# Nanobody design against a SUN domain-containing protein

Target, a SUN domain-containing protein: MRALAQRCFPWRRGRCARPDIYPGNCWAFKGSQGYLVVRLSMKIHPTTFTLEHIPKTLSPTGNITSAPKDFAVYGLENENQEEGQLLGQFTYDQEGESLQMFPAPKRPERAFQIVELRIFSNWGHPEYTCLYRFRVHGEPIK

Starting nanobody, numbered sequentially along the chain: DVQLVESGGGLVQPGGSLRLSCAASESTISRYVMAWYRQGPGEQRELVAVIQTSGSAFYADSVKGRFTISRDNAKNMVYLLMSNLRPEDTAVYYCNRIESGPWGQGTQVTVSS

All structures and binding outcomes described here are computed, not measured.

## CDR3 and its neighbouring loops

The first candidate makes the replacement R97L in the nanobody's CDR3, and predicted binding is essentially unchanged. The arginine rests against target Y22, whereas leucine only grazes Y22, P23 and G24. Binder I98 picks up target G24, while a few contacts lapse, including the backbone hydrogen bond from binder E99 to target Y128. Arginine appears dispensable here, and the starting design remains the incumbent.

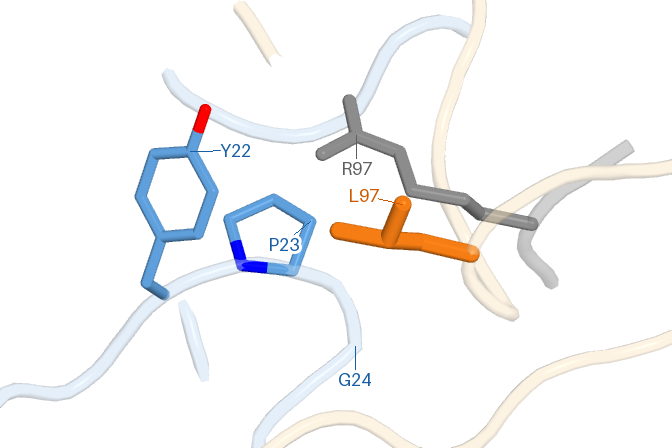
R97L beside target Y22, P23 and G24, with the old side chain in gray, the new one in orange and target residues in blue. Dashes in these pictures mark polar contacts in a single prediction; the text counts only contacts that most of the models share.

Pairing Y32L in CDR1 with Q52Y in CDR2 gives a far poorer predicted binder. In the incumbent, Y32 lies against target Y22 and G24, and Q52 hydrogen-bonds to the backbone of target A28. The candidate cannot be placed reliably on the target, so its contacts do not reveal which replacement is responsible.

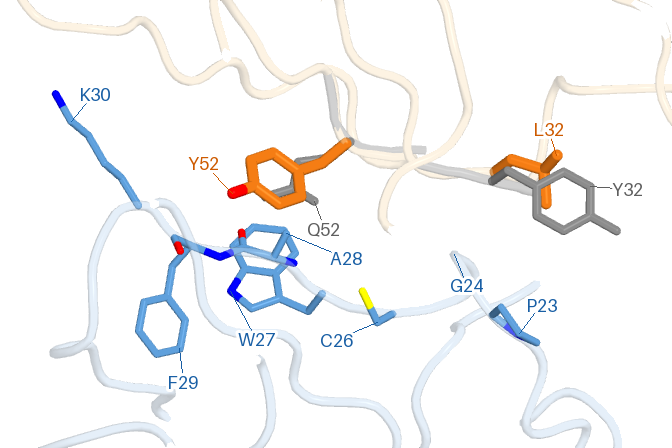
Y32L and Q52Y laid onto the incumbent's pose, near target G24, W27 and A28.

Two CDR3 replacements, I98T and S100T, are together predicted to impair binding severely. Binder I98 leans on target Y128, while S100 hardly reaches target P60. No dependable pose emerges for the pair. A smaller, more polar threonine may cover the tyrosine ring less well than isoleucine, though the two changes are not separated.

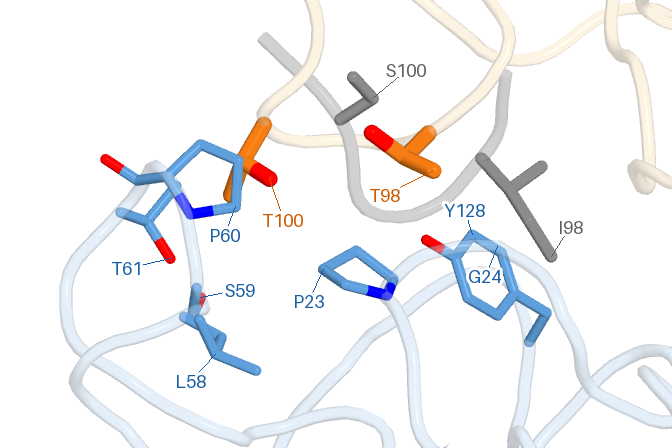
I98T and S100T superposed on the incumbent's pose, with target P60 and Y128 among the residues shown.

With E99I alone, also in CDR3, the modelled interaction gets much weaker. The glutamate nestles against target P23, G24, Y128 and C130, hydrogen-bonds to S66, Y128 and Y132, and adds a backbone bond to Y128. Isoleucine's side chain cannot accept hydrogen bonds from those hydroxyl-bearing residues, which probably explains why no credible complex is found.

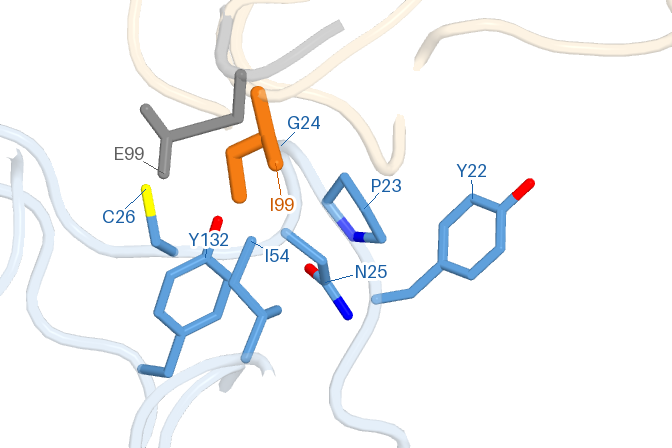
E99I laid onto the incumbent's pose, near target P23, G24, I54 and Y132.

The next candidate combines F58S in CDR2 with S100R in CDR3 and is predicted to diminish binding sharply. Binder F58 spreads its ring across target A28, F29, K30 and Y128, a strand surface that serine is too small to cover. That loss is a plausible cause, but the candidate has no trustworthy pose, and the bulky, charged arginine may contribute.

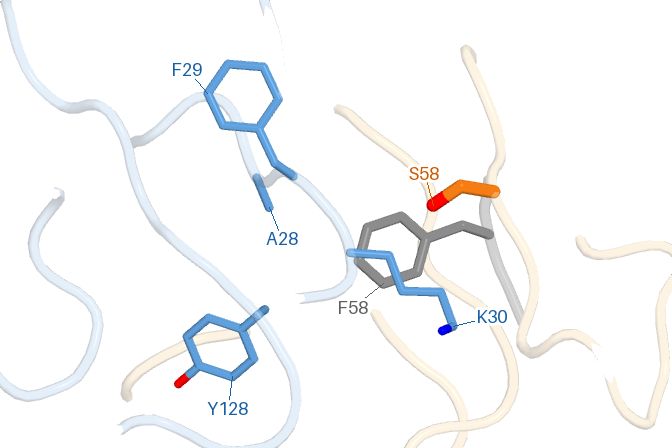
F58S with target A28, F29, K30 and Y128.

## CDR2 and the target strand from W27 to K30

S54D, in CDR2, is predicted to improve binding. The serine has no consistent partner, whereas aspartate settles against target W27. The benefit seems to come from extending the interface onto this tryptophan, since no new salt bridge appears. S54D is carried forward in the new incumbent.

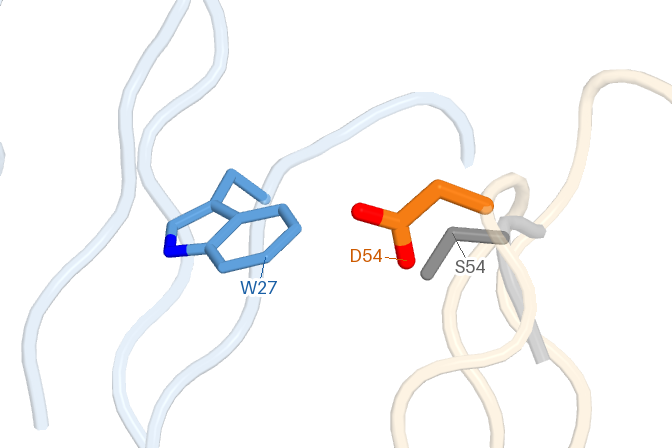
S54D next to target W27.

Further along CDR2, Y59W leaves the modelled interaction about as strong as before, and the incumbent stands. Both tyrosine and tryptophan hydrogen-bond to target K30 through their own backbone, so a larger ring apparently has nothing to add.

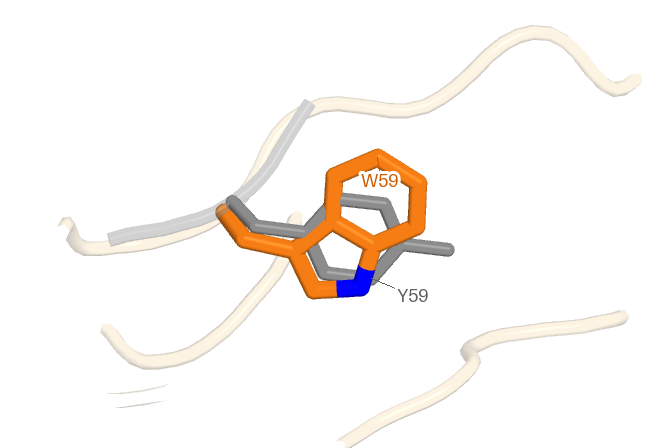
Y59W, with no target residue near enough to be drawn.

One position earlier, F58D makes a much poorer predicted binder. Aspartate gives up the ring's contacts with target A28, F29, K30 and Y128 and touches only target M1. Binder I98 reaches target A28, but binder Y59 loses its bond to K30, and CDR1 loses contacts with target N25 and C26. This single replacement suggests that the patch needs broad nonpolar cover, which a short, charged side chain cannot supply.

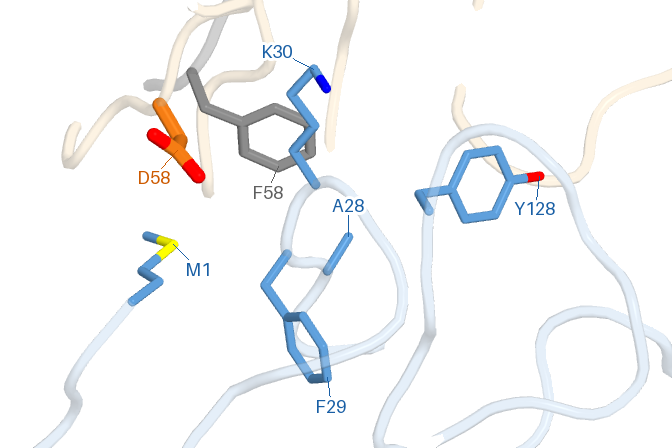
F58D with target M1, A28, F29, K30 and Y128.

When S56I and F58G are made together in CDR2, the modelled interaction becomes far weaker. Isoleucine presses on target W27, which the serine only skims, but glycine holds no lasting contact. The nanobody shifts, bringing its L47 and A60 against target K30 and breaking the bond between that lysine and binder Y59. Removal of the ring is the likelier cause, given F58D, although S56I is not tested alone.

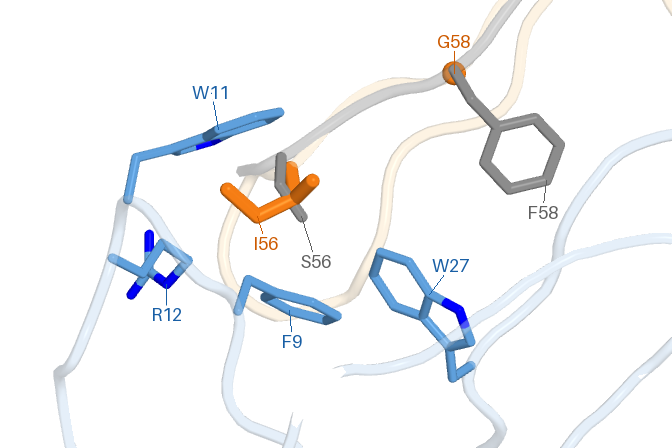
S56I and F58G with the old binder laid onto the new pose, alongside target F9, W11, R12 and W27.

Y59D has no appreciable effect on predicted binding and is not kept. The backbone bond to target K30 survives the switch to a small acid. Elsewhere, binder Y32 and R97 let go of target Y22, and binder R31 meets the like-charged target R18, with no evident net cost.

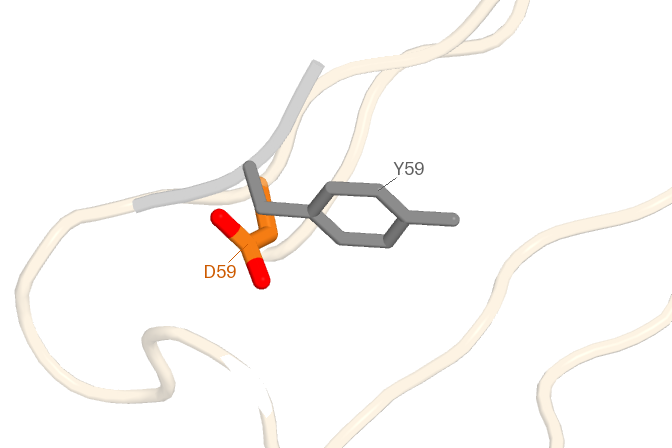
Y59D, with no target residue within drawing range.

Q52Y, now on its own, is predicted to impair binding heavily. The incumbent's glutamine fits against target W27 and A28 and bonds to the A28 backbone. Tyrosine instead engages target K30 and E127 in a shifted pose, and binder Y32 comes away from target Y22, G24 and N25. The ring is probably too large for the original site, and new contacts, including its hydrogen bond to E127, do not compensate.

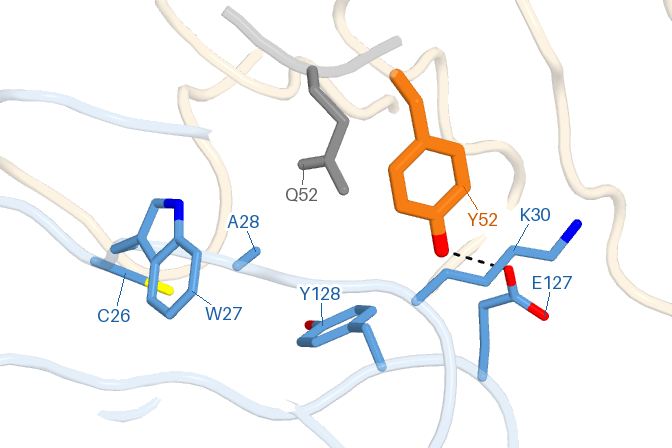
Q52Y with target W27, A28, K30 and E127.

The Y59V candidate is neither a better nor a poorer predicted binder, so the incumbent stays. Valine retains the backbone bond to target K30, although binder F58 slips off target A28. With aromatic, acidic and branched residues all tolerated, position 59 appears to work through its main chain.

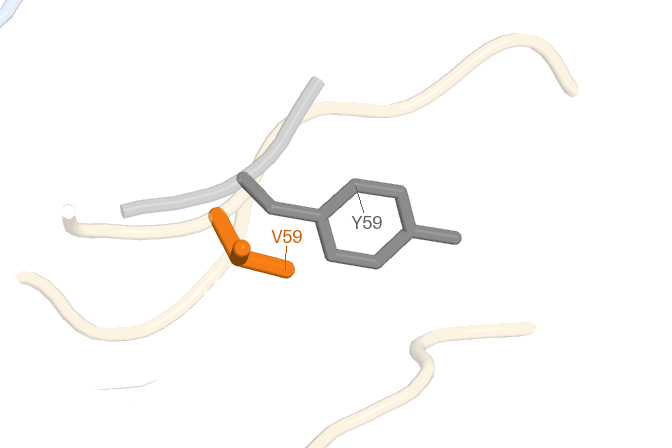
Y59V, shown without target residues because none lies close enough.

## The CDRs around the target loop from Y22 to C26

V33W in CDR1 together with S100M in CDR3 greatly weakens the modelled interaction. Binder V33 sits against target C26 and forms a backbone-to-backbone hydrogen bond with target G24. So close an approach may leave no room for tryptophan, but there is no reliable pose to confirm this or to exclude a role for methionine.

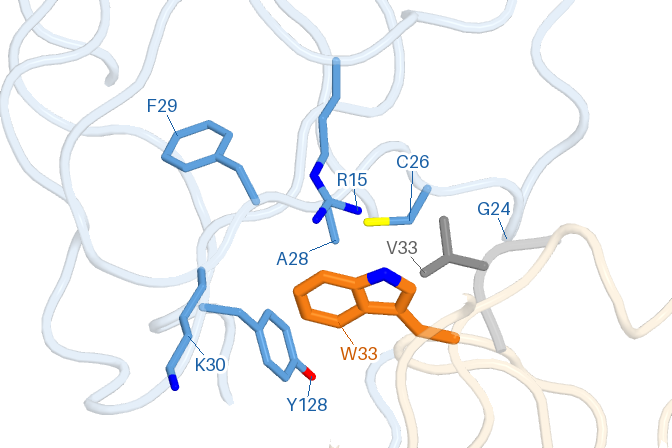
V33W amid target residues including G24, C26, A28 and Y128.

The CDR3 pair R97P and E99Y is predicted to diminish binding greatly. In the incumbent, R97 touches target Y22 and G24 and bonds to the backbone of target P23; proline keeps none of this. Tyrosine still occupies the glutamate's site, bonding to target H53 and S66, but the bonds to target Y128 and Y132 disappear. As with E99I, bulk seems a poor substitute for the carboxylate, though proline may also distort the loop.

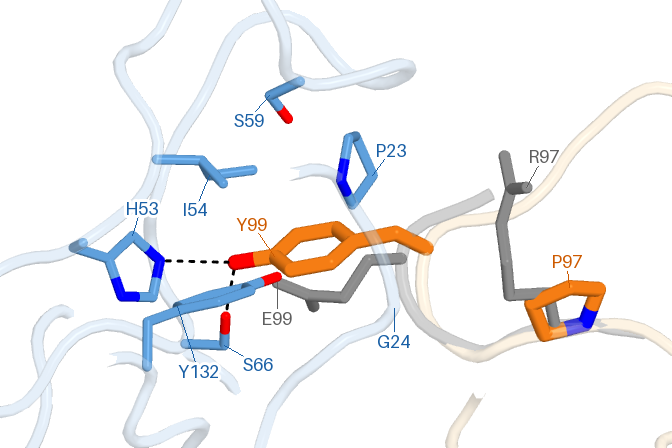
R97P and E99Y with target P23, G24, H53, S66 and Y132.

Combining F58V in CDR2 with R97N in CDR3 yields a far poorer predicted binder. Valine reaches only K30 of the target patch that phenylalanine covers. Asparagine preserves the bond to the target P23 backbone but loses Y22 and G24, and a new salt bridge from binder R31 to target D20 does not offset the losses. The earlier single replacements point towards position 58, without clearing R97N.

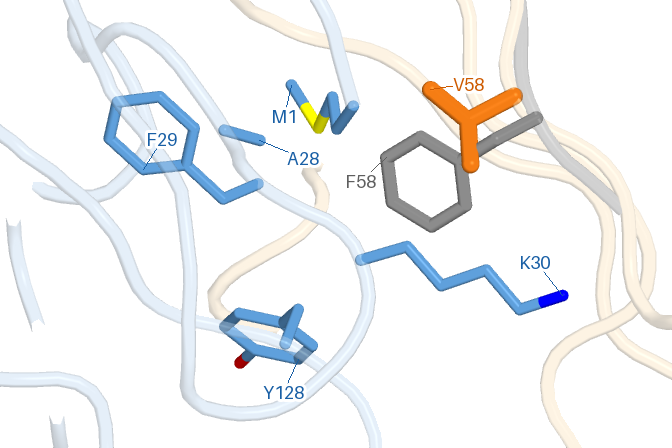
F58V with target A28, F29, K30 and Y128.

Q52N in CDR2 and S100G in CDR3 are jointly predicted to boost binding. The shorter amide keeps its contacts with target W27 and A28, including the bond to the A28 backbone, and glycine, like serine, merely brushes target P60. Binder D54 now hydrogen-bonds to target W27 and binder I98 reaches target C130, while binder R97 leaves target G24. A closer CDR2 fit or a more pliable CDR3 could be responsible, so neither replacement earns sole credit. Both are carried forward.

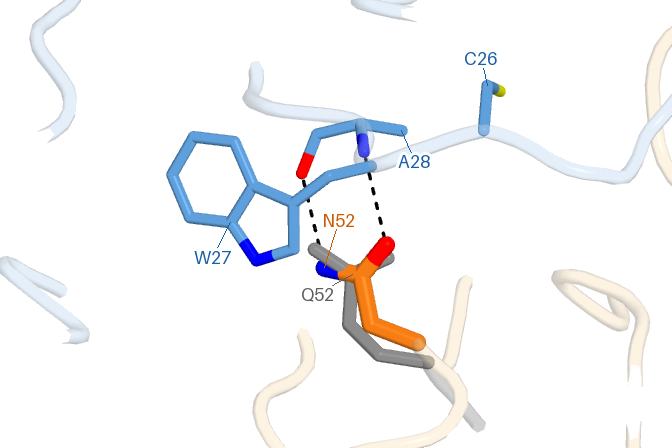
Q52N beside target C26, W27 and A28.

## The interface as a whole

The best design carries Q52N, S54D and S100G. It is a far better predicted binder than the starting nanobody, and its interface is modelled with confidence.

Final sequence: DVQLVESGGGLVQPGGSLRLSCAASESTISRYVMAWYRQGPGEQRELVAVINTDGSAFYADSVKGRFTISRDNAKNMVYLLMSNLRPEDTAVYYCNRIEGGPWGQGTQVTVSS

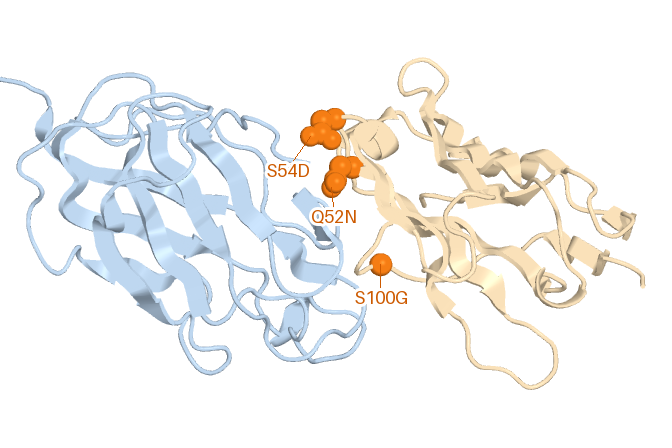
The final complex, with the target in pale blue, the nanobody in pale orange and the side chains changed by Q52N, S54D and S100G as orange spheres.

The predictions favor two anchors on the binder: a glutamate at 99 to accept hydrogen bonds from target S66, Y128 and Y132, and a phenylalanine at 58 to cover target A28, F29, K30 and Y128. They also favor a compact amide at binder position 52 for the target A28 backbone, and aspartate at 54 against target W27. Binder Y32, V33 and I98 supply aromatic and aliphatic packing that seems worth preserving, though each is changed only alongside another residue. Framework L47 against target E127 and the salt bridge from binder D61 to target K30 remain untested.

Binder position 59 tolerates varied side chains, 97 accepts leucine, and glycine at 100 is compatible with the best design. The predictions argue against shrinking the residue at 58, trading the carboxylate at 99 for a hydrophobic or aromatic group, or placing a large ring at 52 and possibly at 33.